User: What surface of the target does the binder cover?

Expert: It covers a patch of strands, loops and helices on a putative DNA-binding protein of the MmcQ/YjbR family, from Bruguierivoracaceae, where charged and hydrophobic side chains lie together.

User: The target sequence is: MDQSTLLAYCMEKPGTDQRLHQEWQANQVTVGEVMFAMAHEVEGKPAFTLKSSAEMAVALRNEYRSAAPCGLLNKTHWTTLFLAGDIPDSQFYHLADAAWRLAVESLPDAVRQELDI

The starting minibinder is: SDLEKKFYSYLLKILKSPDKDYEEQKKKIKETYEEFKEYLEDNSDLSEKKKDQILDLFLYYMERMADGSIDDIKQKEKIIKKGVRYYNKIVNQ

The predicted pose of the binder on its target:
């Protein structure tokens, strides 16, 4: 998996936008005001940080050597995934879908209606 | 209106007094939510539907004020103003 492929996949989802966090040098993917994914580097390695349920975050870190707690966001709901490692491409797509769904579910109706989702 | 001012002031309170600990920040948001909910019940004649919509909106915007992924305070101030516009839409439906 590479960052540009996974970032483009996230950006195809309804209601998404992208922003740069300058201090973190991270390309963040949002729906409404909610970030659900970001593309960045950790210790010079390409990484993708995704939002998840607390249970999924623990499961990912237990199953994959390439999954680590996020250093920039809370560890409960944020896991950093290294793109060069033991995580299959199908799992990256699945996790991106789940992250977007969680973010959409957190939106109040007024915001969801304005985004047409 | 006094309700609009209360909505705005509670969001500013979260923005200006961030808690560094995730669990303490969650607790602060929950406490502020219950304070605003009580104020809303005691100080408005809005329908239950409109009150529920306002409370969902309020929780969402409190979480945005506490969101560390949002780069700077100017962006959060713009987000508060957007929240007030949504609040006014709900009230005036």
């Amino acid at each position: 998996m590479d960052q540009s492929t996974l970032l483009a996949y996230c950006m195809e989802k309804p209601g998404t936008d992208q922003r740069l966090h300058q201090e973190w040098q991270a390309n963040q993917v949002t729906v409404g005001e909610v970030m659900f994914a970001m593309a960045h580097e950790v210790e010079g390695k390409p990484a993708f940080t995704l939002k998840s349920s607390a249970e999924m975050a623990v499961a990912l870190r237990n199953e994959y050597r390439s999954a680590a707690p996020c250093g920039l966001l809370n560890k409960t709901h944020w896991t950093t995934l290294f793109l060069a490692g033991d995580i299959p491409d199908s799992q990256f797509y699945h996790l991106a879908d789940a992250a977007w769904r969680l973010a959409v579910e957190s939106l109040p109706d007024a915001v969801r209606q304005e985004l047409d989702i | 209106s006094d309700l609009e001012k209360k909505f705005y002031s509670y969001l500013l309170k979260i923005l200006k007094s961030p808690d560094k600990d995730y669990e303490e920040q969650k607790k602060k948001i929950k406490e502020t939510y219950e304070e605003f909910k009580e104020y809303l019940e005691d100080n408005s004649d809005l329908s239950e539907k409109k009150k529920d919509q306002i409370l969902d909106l309020f929780l969402y915007y409190m979480e945005r004020m506490a969101d560390g992924s949002i780069d700077d305070i100017k962006q959060k101030e713009k987000i508060i103003k957007k929240g007030v516009r949504y609040y006014n839409k709900i009230v005036n439906q």

How does it sit?

Expert: The binder's third helix lies against target E33, V34, L107 and P108. The following loop meets target R19, H21 and Q28, and the fourth helix reaches target E33, A110, V111 and E114. All structures and binding outcomes here are computed estimates, and none has been measured.

User: Each step changes the running best, initially the starting binder. Does Y60F tend to improve or spoil binding?

Expert: Neither, in the prediction, so it is not kept. Without its hydroxyl, this third-helix ring loses the hydrogen bond to target E33's backbone but still rests on V34, L107 and P108. New salt bridges from binder R85 and K89 to target E114 bring no net gain.

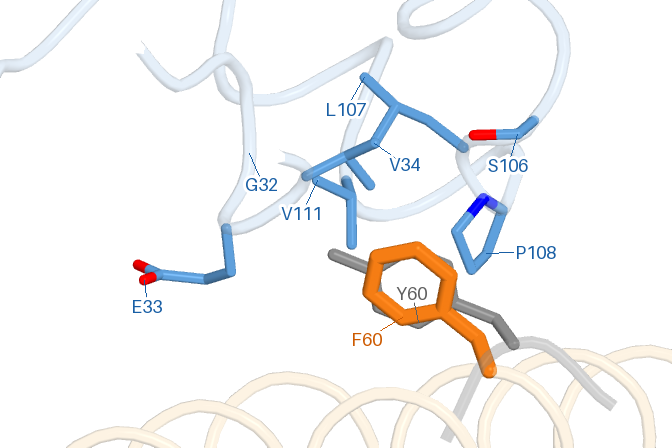
Y60F near target E33, V34, L107 and P108, with the old side chain gray, the new one orange and target residues blue. In every panel, a dashed line is a polar contact in that particular model; the text counts only contacts that most of the models share.

User: Any binding benefit from I79R?

Expert: None; it is a predicted liability and is dropped. The fourth-helix isoleucine lies against target E33. Arginine adds a salt bridge there but approaches target R19, and repulsion between the positive charges may outweigh the gain. Binder D71 also loses its hydrogen bond to target H21.

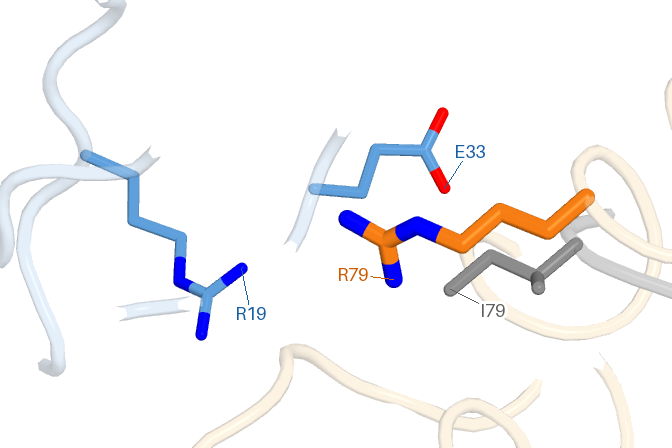
I79R with target R19 and E33.

User: Do D67K, S69G, D71Q and Q75E together tighten or loosen the complex?

Expert: They loosen the modelled complex greatly and are discarded. No reliable placement emerges. In the binder's loop, S69 had hydrogen-bonded to target R19 and Q28, and D71 to H21. Disturbing both could explain it, but no single swap can be blamed.

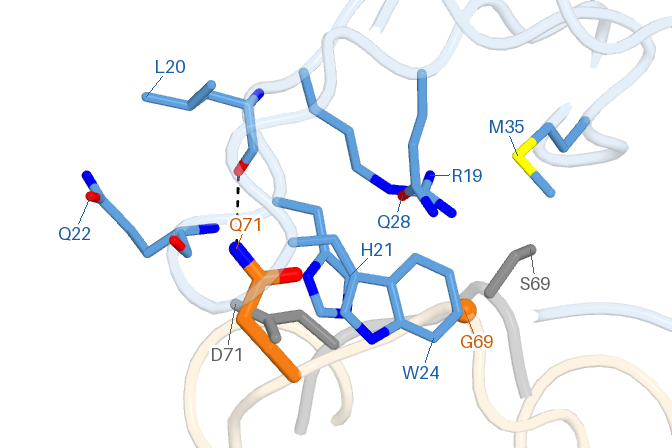
S69G and D71Q near target R19, H21, W24 and Q28.

User: Does D71P leave the target bound more firmly than the running best does?

Expert: Yes, more firmly by prediction, and it becomes the running best. Aspartate's hydrogen bond to target H21 gives way to a proline ring nestled against both R19 and H21. Proline also restricts the backbone, which may hold the loop ready to bind.

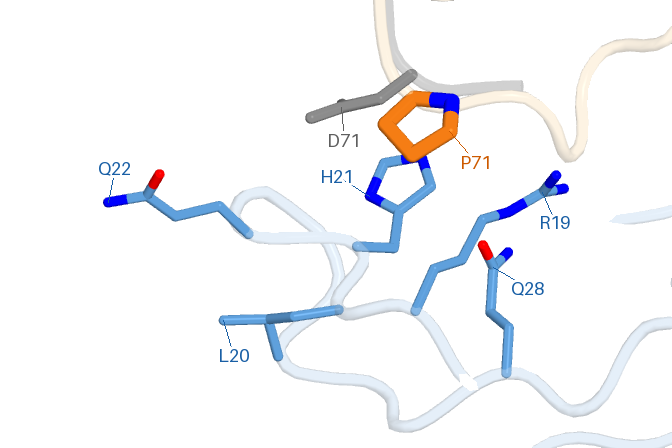
D71P beside target R19 and H21.

User: Do Y60F, G68P, S69T and Y86L weaken the interaction?

Expert: No, the predicted interaction tightens, and all four carry forward. Binder F60 gives up hydrogen bonding to target E33 and adds V111 to its hydrophobic contacts. In the loop, P68 only grazes the target, while T69 keeps the backbone bonds to target R19 and Q28 and touches W24, M35 and L73. On the fourth helix, L86 loses tyrosine's hydrogen bond to target E114 but still lies against it and V111. Closer nonpolar packing and a stiffer loop may help, though the credit belongs to the group.

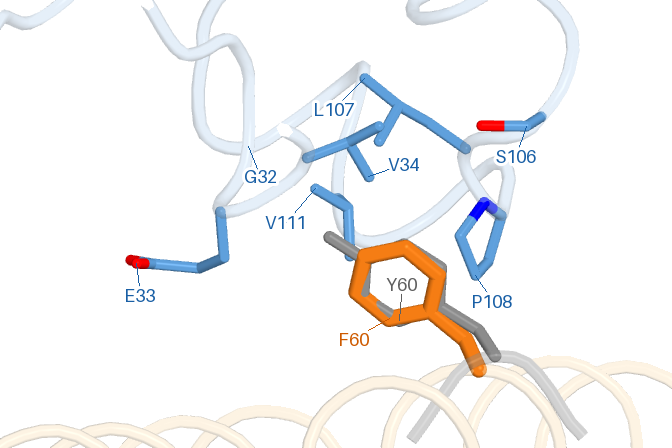
Y60F among target V34, L107, P108 and V111.

User: Do S9N, D52K, P71D and Q75R improve or spoil binding?

Expert: They seem to do neither in the model and are not adopted. Binder positions 9 and 52 lie off the interface. D71 hydrogen-bonds to target H21 and Q22's backbone, while R75 presses against the like-charged target R19. Gains and costs may cancel.

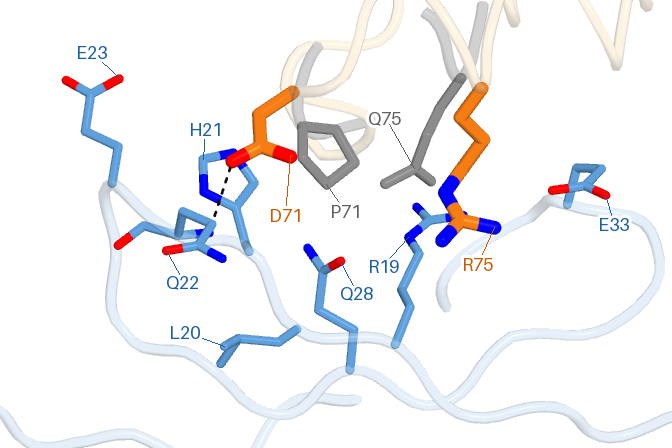
P71D and Q75R near target R19, H21 and Q22.

User: Any benefit from L57F, R64Y, T69N and K82N?

Expert: None; they are a large predicted liability and are rejected. The binder finds no dependable pose. The original residues supplied contacts with target P108, E33 and V34, the loop's hydrogen bonds, and K82's salt bridge to target E33. With so much altered, the cause is unresolved.

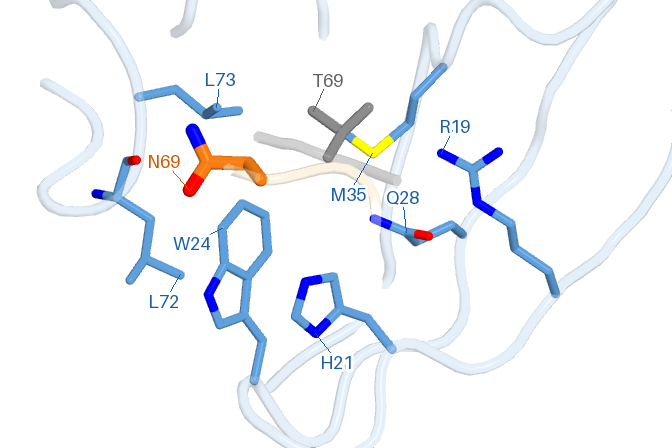
T69N, laid onto the earlier design's pose, near target R19, W24, Q28 and M35.

User: Do D19N, F60H, P71D and I79L tighten or loosen the complex?

Expert: Neither; the modelled binding is about the same, and the running best stays. Binder H60 trades most of phenylalanine's packing for a hydrogen bond to target G32's backbone. D71 again bonds to target H21 and Q22, L79 still touches target E33, and binder position 19 makes no lasting contact. The new polar bonds may offset the lost packing and the loss of binder K82's salt bridge.

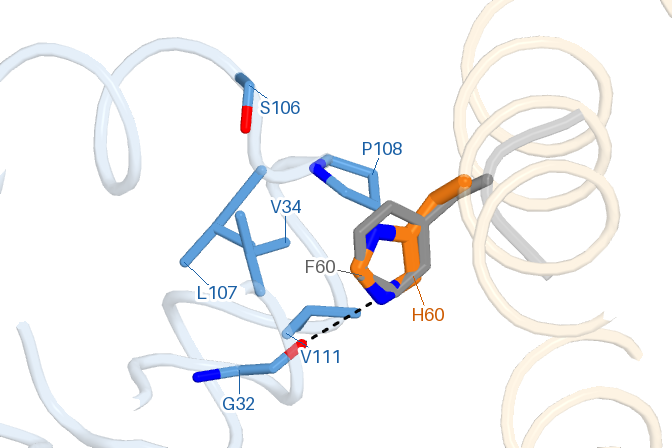
F60H near target G32, V34 and P108.

User: Does S44P hold the target more firmly?

Expert: No, about as firmly in the prediction, so it is left out. Neither residue at this loop position makes lasting contact with the target. Binder L57 slips off target P108 without evident cost.

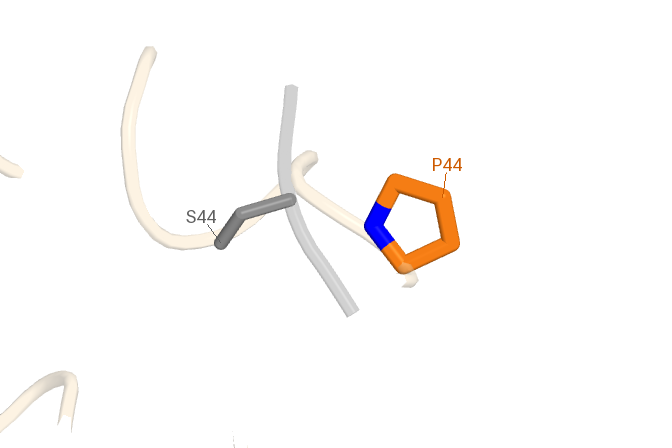
S44P, with no target residue close enough to draw.

User: Do D56N, L57Y, F60Y and R85K weaken the interaction?

Expert: Yes, the predicted interaction weakens sharply, and they are dropped. Binder N56 still just brushes target P108, but Y57 moves from P108 to V111. Y60 bonds to target G32's backbone and leaves V34 and L107, while K85 lacks arginine's salt bridge to target E114. Tyrosine at 60 was tolerated earlier, so the other swaps or the combination seem likelier causes.

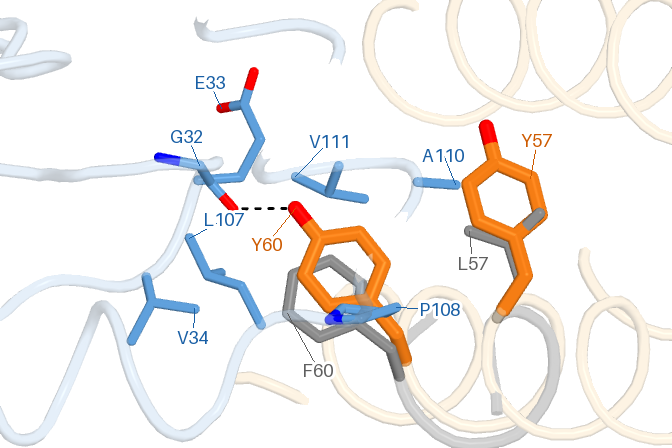
F60Y and L57Y near target G32, V34, P108 and V111.

User: Does I70V improve or spoil binding?

Expert: It is predicted to do neither and is not kept. The loop isoleucine only skims target R19 and E33, and valine skims R19 and H21, so the missing carbon probably had little to contribute.

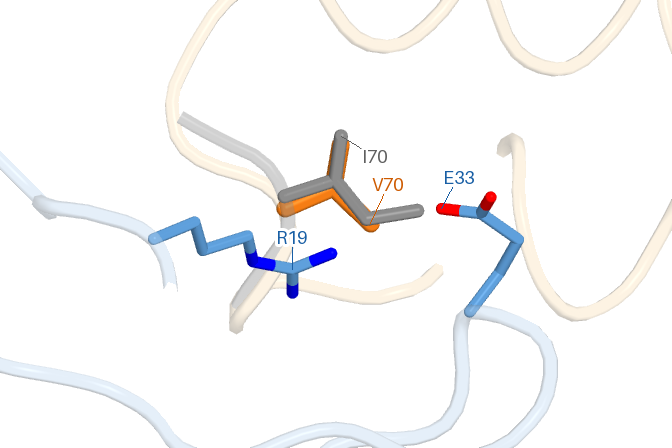
I70V with target R19 and E33.

User: Any benefit from L57F, P71K, L86A and I90N?

Expert: None; the computed loss is large, and they are discarded. Binder F57 shifts from target P108 to A110 and V111, and A86 and N90 retain little of the fourth helix's packing. K71 gains a salt bridge to target E23, but binder T69 loses its backbone bond to target R19. One charge pair apparently cannot repay losses at both ends.

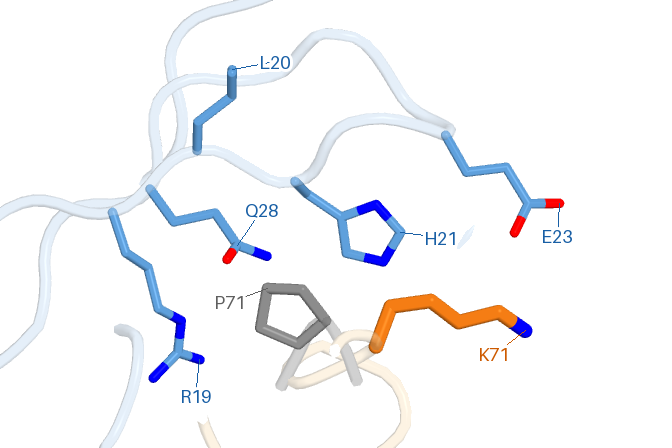
P71K near target R19, H21 and E23.

User: Does T69S tighten or loosen the complex?

Expert: Neither, in the model, so threonine stays. Serine keeps the hydrogen bonds to target R19 and Q28 and the contacts with W24 and M35. It loses target L73, suggesting that threonine's methyl group matters little.

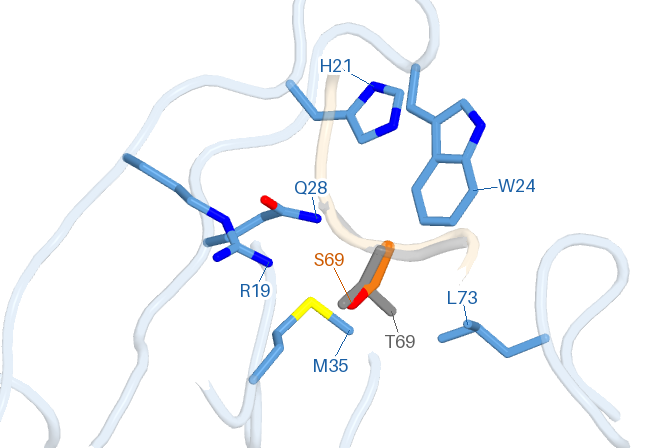
T69S among target R19, W24, Q28, M35 and L73.

User: Do D56N, F60I, R64K and I79T hold the target more firmly?

Expert: No, far less firmly by prediction, and none is retained. No trustworthy pose remains. Binder F60, R64 and I79 had covered target E33, V34 and the nearby hydrophobic patch, and shrinking all three may leave too little to grip.

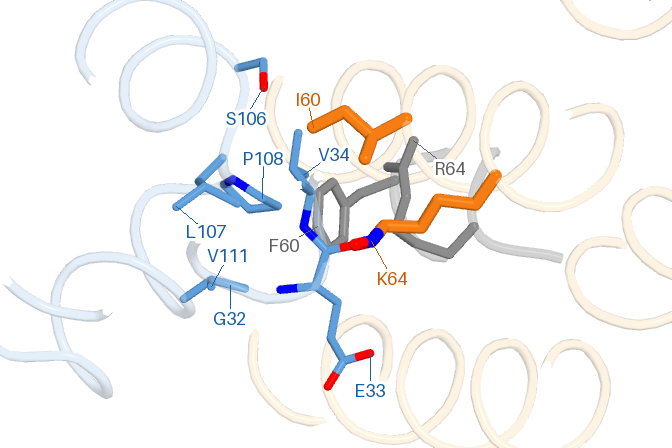
F60I and R64K near target E33, V34, L107 and P108.

User: Do D56E, L57Y, D67F and L86T weaken the interaction?

Expert: Yes, severely in the model, so they are rejected. The binder's placement becomes uncertain. Its two aspartates hardly touched the target, whereas the leucines lay against target P108, V111 and E114. That makes the leucine swaps plausible but unproven culprits.

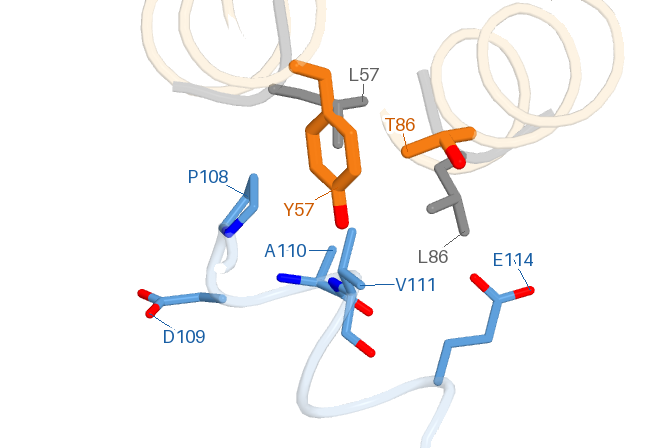
L57Y and L86T near target P108, V111 and E114.

User: Do F60M, P68T, K82M and L86A improve or spoil binding?

Expert: They spoil predicted binding badly and are dropped. Binder M60 keeps only target P108, A86 touches A110 instead of V111 and E114, and M82 cannot form lysine's salt bridge to E33. Beside the new T68, binder T69 loses its bonds to target R19. Several anchors seem to erode together.

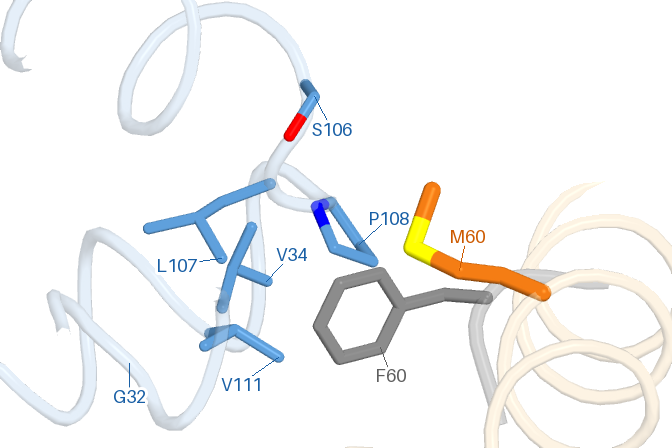
F60M near target V34, L107, P108 and V111.

User: Any benefit from L57R?

Expert: None; it is a large predicted liability and is not kept. Leucine touches target P108, whereas arginine lies against A110, and binder F60 and L86 both lose target V111. Since the P108 contact has vanished harmlessly before, the likelier problem is a long, charged side chain disrupting the neighbouring hydrophobic packing.

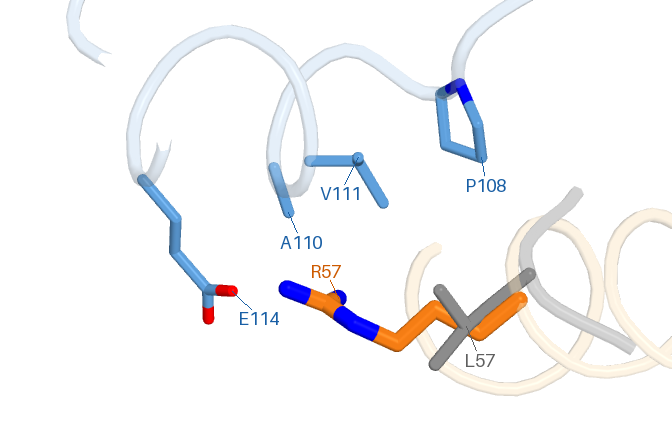
L57R near target P108, A110 and V111.

User: Which design comes out best overall?

Expert: The one carrying Y60F, G68P, S69T, D71P and Y86L. It is predicted to bind far better than the start, with a confidently modelled interface.

Its sequence is: SDLEKKFYSYLLKILKSPDKDYEEQKKKIKETYEEFKEYLEDNSDLSEKKKDQILDLFLFYMERMADPTIPDIKQKEKIIKKGVRLYNKIVNQ

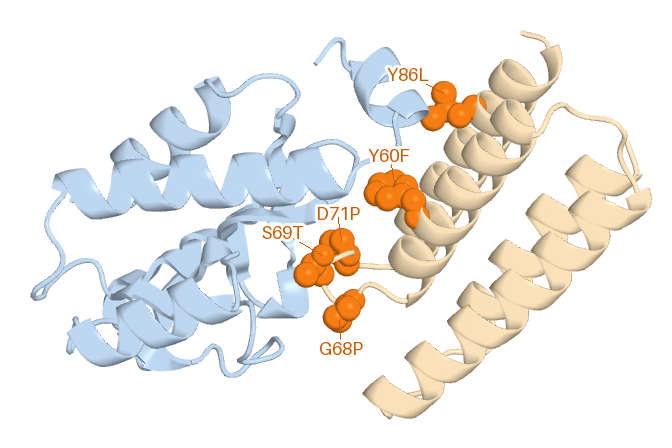
The final complex, with the target pale blue, the binder pale orange and side chains that differ from the start as orange spheres.

User: What does this target want from a binder?

Expert: The predictions favor nonpolar cover for target V34, L107, P108, A110 and V111, supplied by binder L57, F60, L86 and I90. Position 60 tolerates other aromatic rings in some settings, but every variant with a bulkier residue at 57 fares far worse, as does every one with a side chain smaller than leucine at 86, although only L57R appears alone.

In the loop, they favor threonine or serine at 69, with backbone bonds to target R19 and Q28, and proline at 71 against R19 and H21. Aspartate at 71 holds up in some combinations.

Binder R64 and I79 rest on target E33, while K82 pairs with it and R85 and K89 pair with target E114, though individual salt bridges appear dispensable. The predictions argue against arginine at 57 or at 79, beside target R19, and against trimming several packing residues at once.